An antibody Fv against a helix-turn-helix protein

The target is a protein containing a helix-turn-helix domain, and the stretch used here may be only part of it. Its site combines helix, strand and loop, mixing charged side chains with hydrophobic ones.

Target sequence: MTKPKRPPTNAEFNAAVLDRVIAQAMPADQKGDEFTPADLVARGMTDGSARRFCTQEWKRGALSRRVGMSRLTRRRTWIYKVREGK

Starting Fv: VH: QVQLQESGPGLVKPSETLSLTCTVSGGYMVLADYSWIRQPPGKGLEWIGYIRPTGGASYNPSLKSRVTISVDTAKNQFSLNLNSVTAADTAVYYCARQDVSFLPPRGEATLISVWGQGTPVTVSS VL: DIVMTQSPLSLPVTPGEPASMSCRSSQSLLHSNGNNYLDWYLQKPGQSPQLLIYLASNRASGVSDRFSGSGSGTNFTLKISRVEAEDVGVYYCMQNLQTPYTFGPGTKVDIK

A model of the two together, with the target as the first chain:
């Protein structure tokens, strides 16, 4: 039988618990098939047009949205996705 | 769900302008780039260029002096004009949608994920 | 322009067996973001090309897990774990690191 791995120190254990709590509290990162108004602006839309597009098409039910971490701003924001079959 | 359909004349006389239209059904044009790709008979694929509906066009330098790609988002269409054609421009012409995958932190991956069925164009007197 | 080459140009295959083909680029396709901008397309006889693999190793939606892509920099490989009759056609690699996007000459896969 191999020797058991050493148990973590109290500091290592506490750090691991904290990391897990932080991960659970943070919204998921933006995925590649998702977008924000900032992504559309980077692709050439004006800020007003990008925001209007996302809001209007979400209200129409053609886009879904969730709270997540923007790839560009690294801040929590609404992240949009085209609904399947739309 | 996104579908593309090429349309235009199949026969063009030398020195004239080849004009093709691609009609896009489904999806949002502002979320993608739209491209033309051609394939001469029995040969490989040549990228002609693309247009970003919100930003403008990019062309293969080999064709740049003769080619224009344009978009009409109200009609869900984009088009190809190729001036001063010769027999070397005989090919099947494909329109395609280049989907975007947004890569952290700032990159984009381009996926030519949807192709039209292709339209043959012959340049002949 | 980035020149793409492929080998072999003709690849006879036996159903049920693995197949492998390669693609080389005249410049590195590795971007500073860590991705290799190399795609693979299959053009079946009489059809439009269809995307198989993007960013060297990611399968497109609906593509069988029999296909896998690998490689980095200037040397890339597409593998089919078990060839089926429906896999016949011409396989093109393409770089989209920079415009103009350029395709390889194709590997024609036929049943022996």
């Amino acid at each position: 039988m191999t020797k058991p791995k050493r148990p973590p120190t109290n500091a290592e254990f506490n750090a691991a618990v904290l990391d897990r709590v932080i991960a659970q509290a943070m919204p998921a990162d933006q995925k590649g098939d998702e977008f924000t108004p900032a992504d559309l602006v980077a692709r050439g839309m004006t800020d007003g047009s990008a925001r209007r597009f996302c809001t209007q098409e979400w209200k129409r039910g053609a886009l879904s949205r969730r709270v997540g971490m923007s790839r560009l701003t690294r801040r929590r924001t609404w992240i949009y996705k085209v609904r399947e079959g739309k | 769900q996104v579908q593309l359909q090429e349309s235009g004349p199949g026969l063009v006389k030398p020195s004239e302008t080849l004009s093709l239209t691609c009609t896009v059904s489904g999806g949002y044009m502002v979320l993608a780039d739209y491209s033309w790709i051609r394939q001469p008979p029995g040969k490989g694929l040549e990228w002609i260029g693309y247009i970003r509906p919100t930003g403008g066009a990019s062309y293969n330098p080999s064709l740049k002096s003769r080619v224009t790609i344009s978009v009409d988002t109200a009609k869900n269409q984009f088009s190809l004009n190729l001036n001063s054609v010769t027999a070397a421009d005989t090919a099947v012409y494909y329109c395609a949608r280049q989907d975007v995958s947004f890569l952290p932190p700032r990159g984009e991956a381009t996926l030519i994920s949807v192709w039209g069925q292709g339209t043959p164009v012959t340049v002949s007197s | 322009d980035i020149v793409m080459t492929q080998s072999p140009l003709s690849l006879p295959v036996t159903p049920g067996e693995p197949a492998s083909m390669s693609c080389r680029s005249s410049q590195s396709l590795l971007h500073s973001n860590g991705n290799n901008y190399l795609d693979w397309y299959l053009q079946k006889p009489g059809q439009s090309p269809q995307l198989l693999i993007y960013l060297a190793s990611n399968r497109a939606s609906g593509v069988s897990d029999r296909f896998s892509g690998s490689g980095s920099g200037t040397n890339f490989t597409l593998k089919i774990s078990r060839v089926e009759a429906e896999d016949v056609g011409v396989y093109y690699c393409m770089q989209n690191l920079q415009t103009p996007y350029t395709f390889g000459p194709g590997t024609k896969v036929d049943i022996k």

Every structure and binding effect here is a model prediction, and none is an experimental finding. Numbering runs sequentially along each chain. Binder residues are marked HC or LC, for heavy or light chain, and unmarked residues are the target's. Each mutant is compared with its parent, the best design so far.

Initially, the HC makes the contacts and the LC stands clear. In CDR-H1, HC Tyr28, Val30 and Leu31 gather around Phe53, while HC Asp33 reaches Arg43. CDR-H2 lies against Arg43 through Met45, and CDR-H3 spans Gly32, Phe35, Arg43 and Arg71.

Grafting HC G27D and D33Q onto the parent is predicted to loosen its grip sharply. HC Gly27 only grazed Lys86, but HC Asp33 formed a salt bridge with Arg43, which neutral glutamine cannot reproduce. That is the likelier culprit, though the mutant cannot be placed reliably.

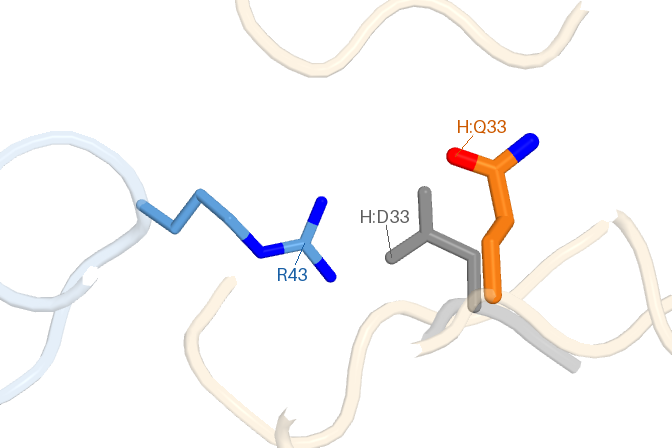
HC D33Q beside Arg43, with the old side chain gray, the new one orange and target residues blue. Throughout, dashed lines are the polar contacts of just the one model drawn; only those that persist from model to model count as bonds in the text.

The HC V30L, L31W and G107K mutant is expected to bind far less tightly than the parent. HC Val30 rested on Met45 and Phe53, HC Leu31 on Phe35 and Phe53, and the HC Gly107 backbone bonded to Arg71. Larger side chains might crowd these spots, but no dependable structure emerges.

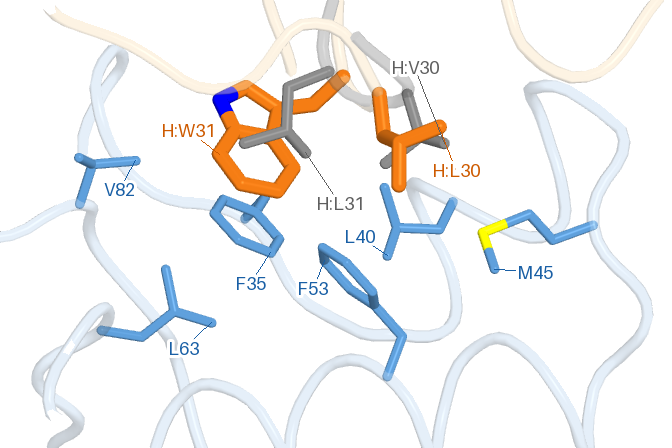
HC L31W and V30L near Phe35, Met45 and Phe53.

Together, HC V30F, T54F, S101I and F102Y hurt predicted binding. The new side chains keep their packing partners, but HC Phe54 lacks threonine's hydrogen bond to the Arg43 backbone, and HC Arg52 stops leaning on Arg43. These small differences single out no swap.

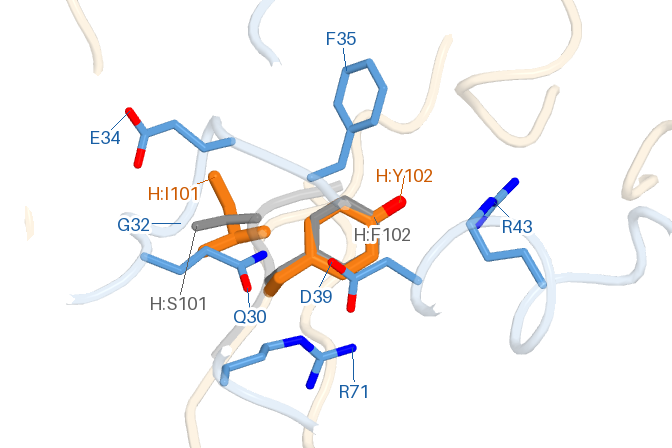
HC F102Y and S101I with Gly32, Phe35, Arg43 and Arg71.

Against the parent, HC F102N, L103E, G107L and E108I lower computed affinity. The HC Phe102 ring lay against Phe35, Asp39 and Arg43; asparagine gives that up and bonds to the Glu34 backbone and Arg71. HC Glu103 turns to Gly32, HC Leu107 trades a bond to Arg71 for packing, and HC Ile108 forfeits a salt bridge with Arg43. The new contacts apparently cannot repay these losses.

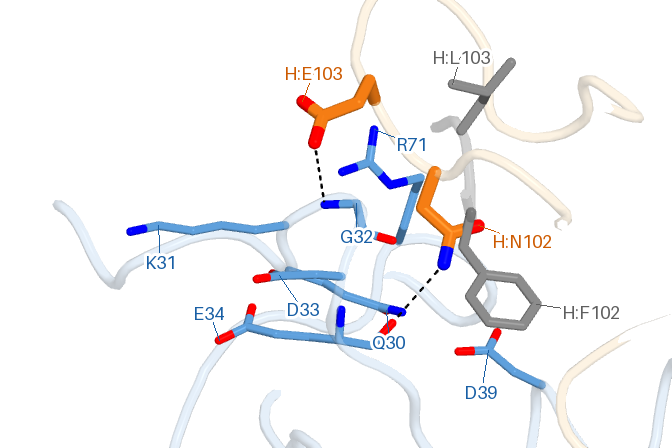
HC F102N and L103E near Gly32, Glu34 and Arg71.

After HC V30A and L31A, a large loss in affinity is expected. No convincing complex forms. Both swaps simply trim side chains that covered Phe35, Met45 and Phe53, suggesting that the pair supplies important hydrophobic packing.

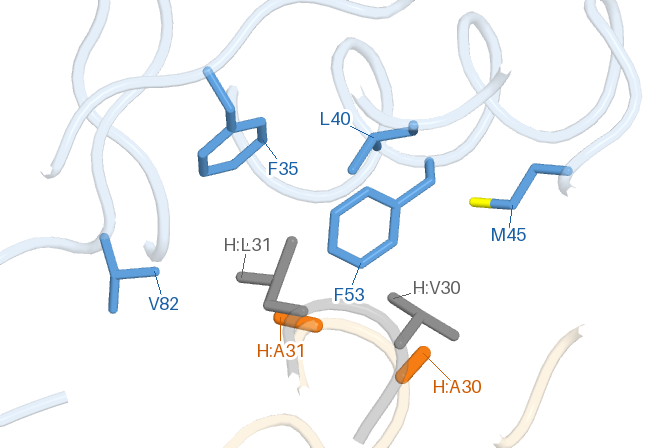
HC L31A and V30A laid onto the parent's pose, near Phe35, Met45 and Phe53.

Modelled together, HC L31S, D33T, G55R and P104Y appear to impair binding severely, leaving the pose uncertain. The first two remove a hydrophobic side chain and an acid from the interface. The others put a positive charge near Arg43 and bulk near Arg71, so any could contribute.

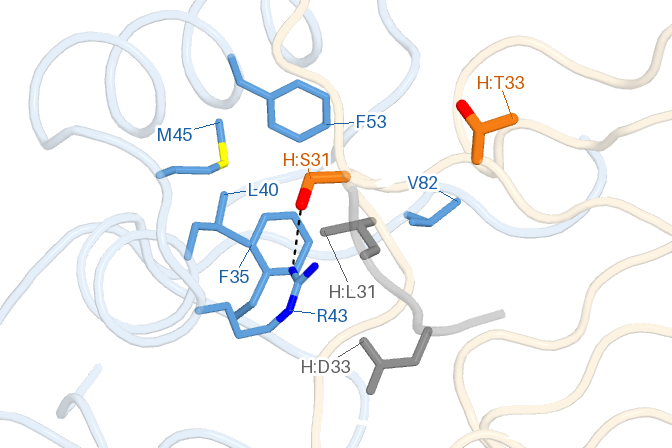
HC L31S and D33T with Phe35, Arg43 and Phe53.

Introducing HC T54F, S101R, R106G and G107S improves the predicted grip, and this becomes the parent. HC Arg101 extends from Gly32 to the target's Asp33, where its charge may be welcome. HC Gly106 gives up Leu72, but it and HC Ser107 still hold Arg71 through their backbones. HC Phe54 packs on Gly44 and Met45 without threonine's bond to Arg43, while the HC Ala32 backbone gains one. HC T54F also appeared in a losing mutant, so its own worth is unclear.

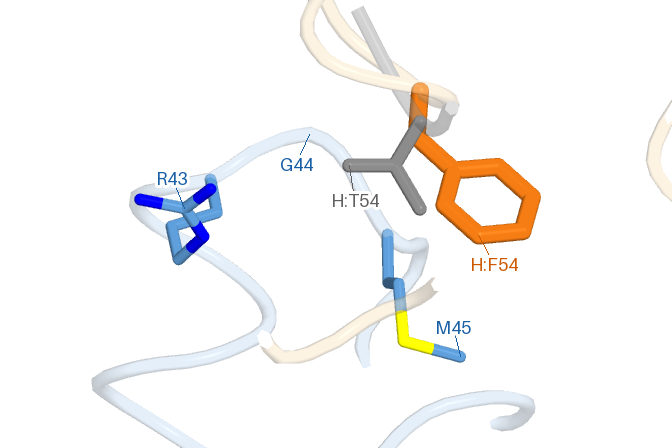
HC T54F beside Arg43, Gly44 and Met45.

The HC Y28N, R101H and G106D mutant is predicted to bind less tightly. Tyrosine spanned Phe53, Glu57 and Val82 and hydrogen-bonded to Glu57, whereas the shorter asparagine reaches only Phe53. HC His101 loses the target's Asp33, HC Asp106 merely brushes Arg71 and Leu72, and the HC Ala32 bond disappears. The cost may be spread across both loops.

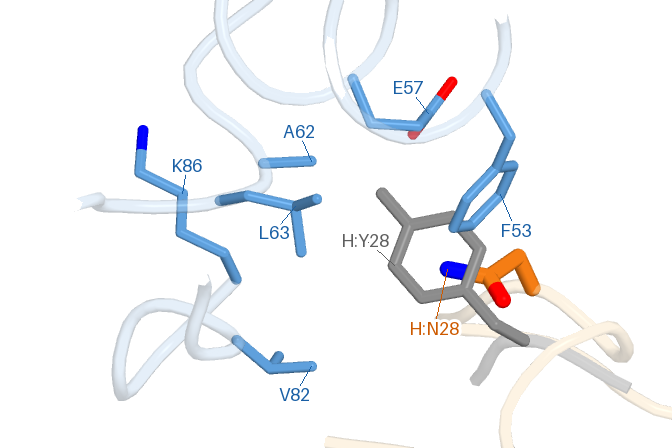
HC Y28N with Phe53, Glu57 and Val82.

Combining HC V30I, A57T and P105D helps predicted binding, and all three are carried forward. HC Ile30 keeps Met45, shifts from Phe53 toward Leu40 and Arg43, and bonds to Arg43 through its backbone. HC Tyr28 picks up Leu63, while HC Phe54 leaves Met45. Neither HC Thr57 nor HC Asp105 makes lasting contact. Isoleucine, slightly larger than valine but similarly branched, may fit better, though it is not tested alone.

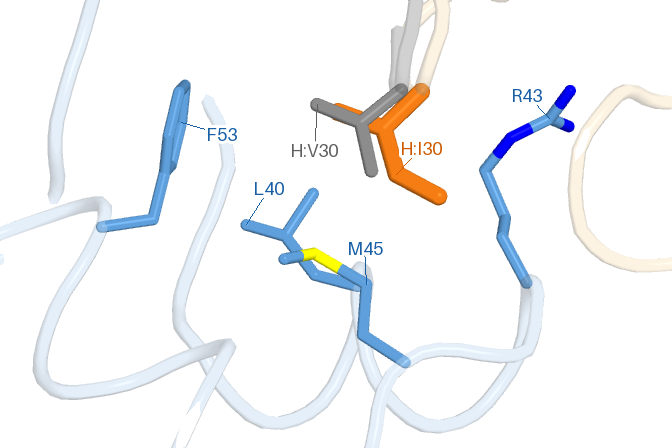
HC V30I among Leu40, Arg43, Met45 and Phe53.

Relative to this parent, HC L31I, R101T, F102L and G106S greatly lower computed affinity, and no trustworthy pose remains. HC Leu31 and Phe102 both touched Phe35, so reshaping them together may undermine that patch even though both stay hydrophobic. HC Arg101's reach to the target's Asp33 is also at stake.

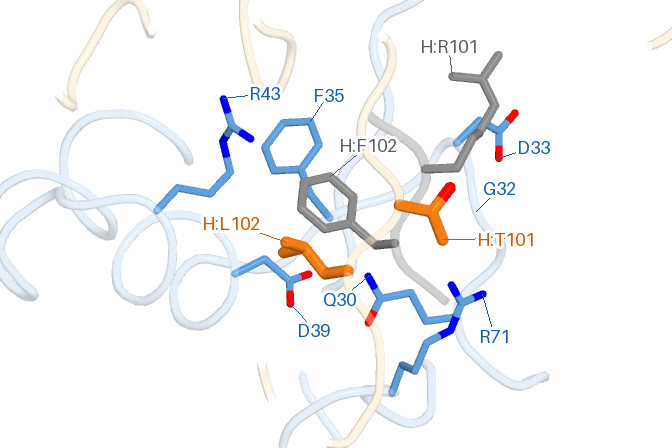
HC F102L and R101T near the target's Gly32, Asp33, Phe35 and Arg43.

With HC F54Q and G106Q, the binder is expected to lose affinity. HC Gln54 still meets Gly44, and HC Gln106 keeps the Arg71 bond while adding packing and a backbone-directed hydrogen bond at Leu72. The contacts do not explain the loss.

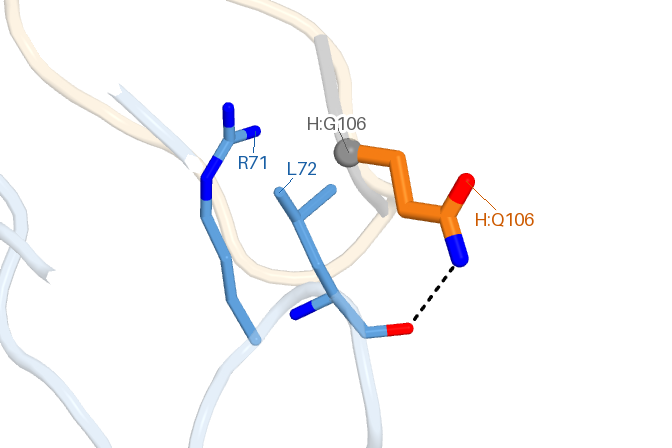
HC G106Q alongside Arg71 and Leu72.

The model takes HC L31R, D33R, S107L and E108T to impair binding drastically, and finds no settled pose. Both acids that paired with Arg43 are gone, one replaced by a like charge, and another arginine replaces the leucine on Phe35. Repulsion and lost packing are plausible causes.

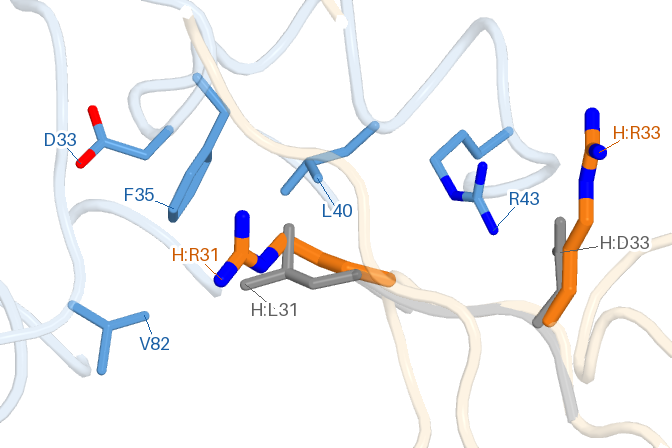
HC L31R and D33R laid onto the parent's pose, near Phe35 and Arg43.

Putting HC D33Y, P104N and S107Y into the parent should, by prediction, weaken its grip greatly. The complex is again poorly defined. Tyrosine cannot replace the salt bridge to Arg43, although the other two swaps, both near Arg71, may share the blame.

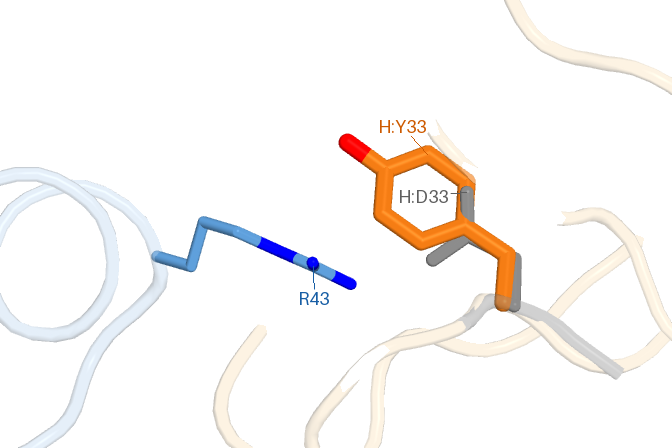
HC D33Y next to Arg43.

The HC D99P and I112M mutant is predicted to bind more tightly, and it becomes the parent. Neither position touches the target consistently, before or after, so contacts offer no explanation. Proline might help hold CDR-H3 in a useful shape, but that is conjecture.

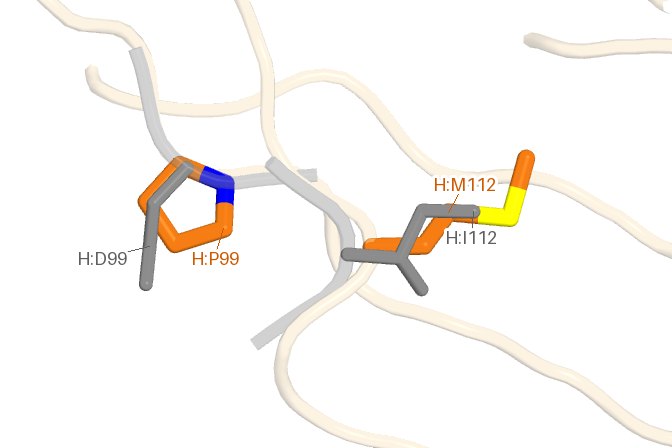
HC D99P and I112M, with no target residue close enough to draw.

The HC V100N and F102H swaps badly hurt predicted binding. HC Asn100 adds a hydrogen bond to Arg43, where valine only packed, and HC His102 adds one to Arg71 while keeping the Gly32 backbone bond. But histidine abandons Phe35, Asp39 and Arg43, and HC Ile30 leaves Leu40. Polar bonds again seem a poor exchange for the phenyl ring's packing.

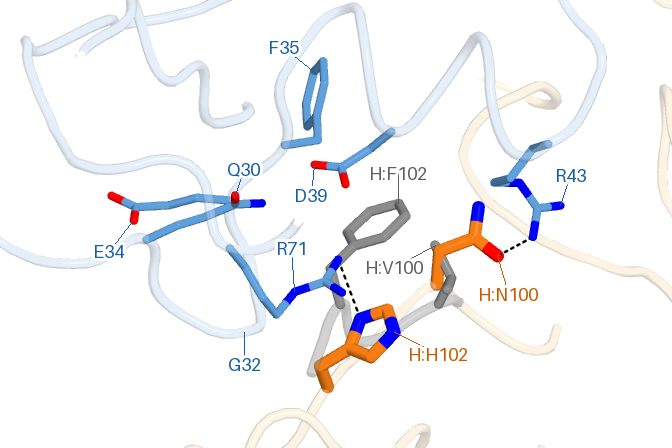
HC F102H and V100N with Gly32, Phe35, Arg43 and Arg71.

The best design carries HC V30I, T54F, A57T, D99P, S101R, P105D, R106G, G107S and I112M, with the LC unchanged. It is predicted to bind far better than the start, through a confidently modelled interface.

Final Fv: VH: QVQLQESGPGLVKPSETLSLTCTVSGGYMILADYSWIRQPPGKGLEWIGYIRPFGGTSYNPSLKSRVTISVDTAKNQFSLNLNSVTAADTAVYYCARQPVRFLPDGSEATLMSVWGQGTPVTVSS VL: DIVMTQSPLSLPVTPGEPASMSCRSSQSLLHSNGNNYLDWYLQKPGQSPQLLIYLASNRASGVSDRFSGSGSGTNFTLKISRVEAEDVGVYYCMQNLQTPYTFGPGTKVDIK

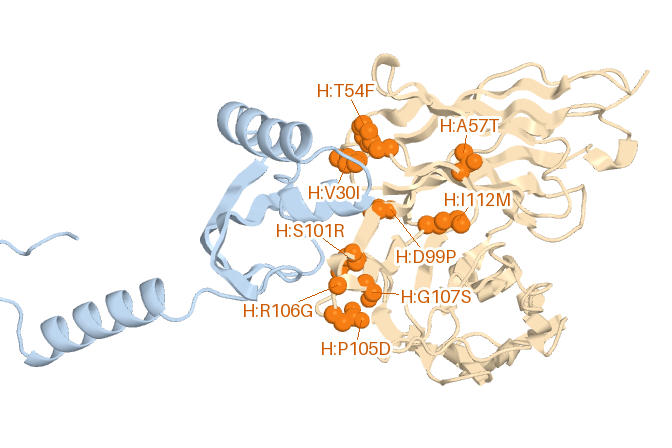
The final complex, target pale blue and binder pale orange, with side chains that differ from the start as orange spheres.

The predictions favor a binder that covers the target's hydrophobic patch and meets Arg43 with acids. That means tyrosine at HC 28 for Phe53 and Glu57, isoleucine at HC 30 for Leu40 and Met45, leucine at HC 31 and phenylalanine at HC 102 for Phe35, and aspartate at HC 33 and glutamate at HC 108 for Arg43. Phenylalanine at HC 54 and arginine at HC 101 are compatible with this fit. Arg71 is held by the backbone at HC 103, 106 and 107, with small residues at the latter two.

The predictions disfavor replacing HC Leu31, Asp33 or Phe102, since every mutant doing so fares worse, and they disfavor trading hydrophobic packing for extra hydrogen bonds. Because swaps always come in groups, these preferences for individual positions remain inferences.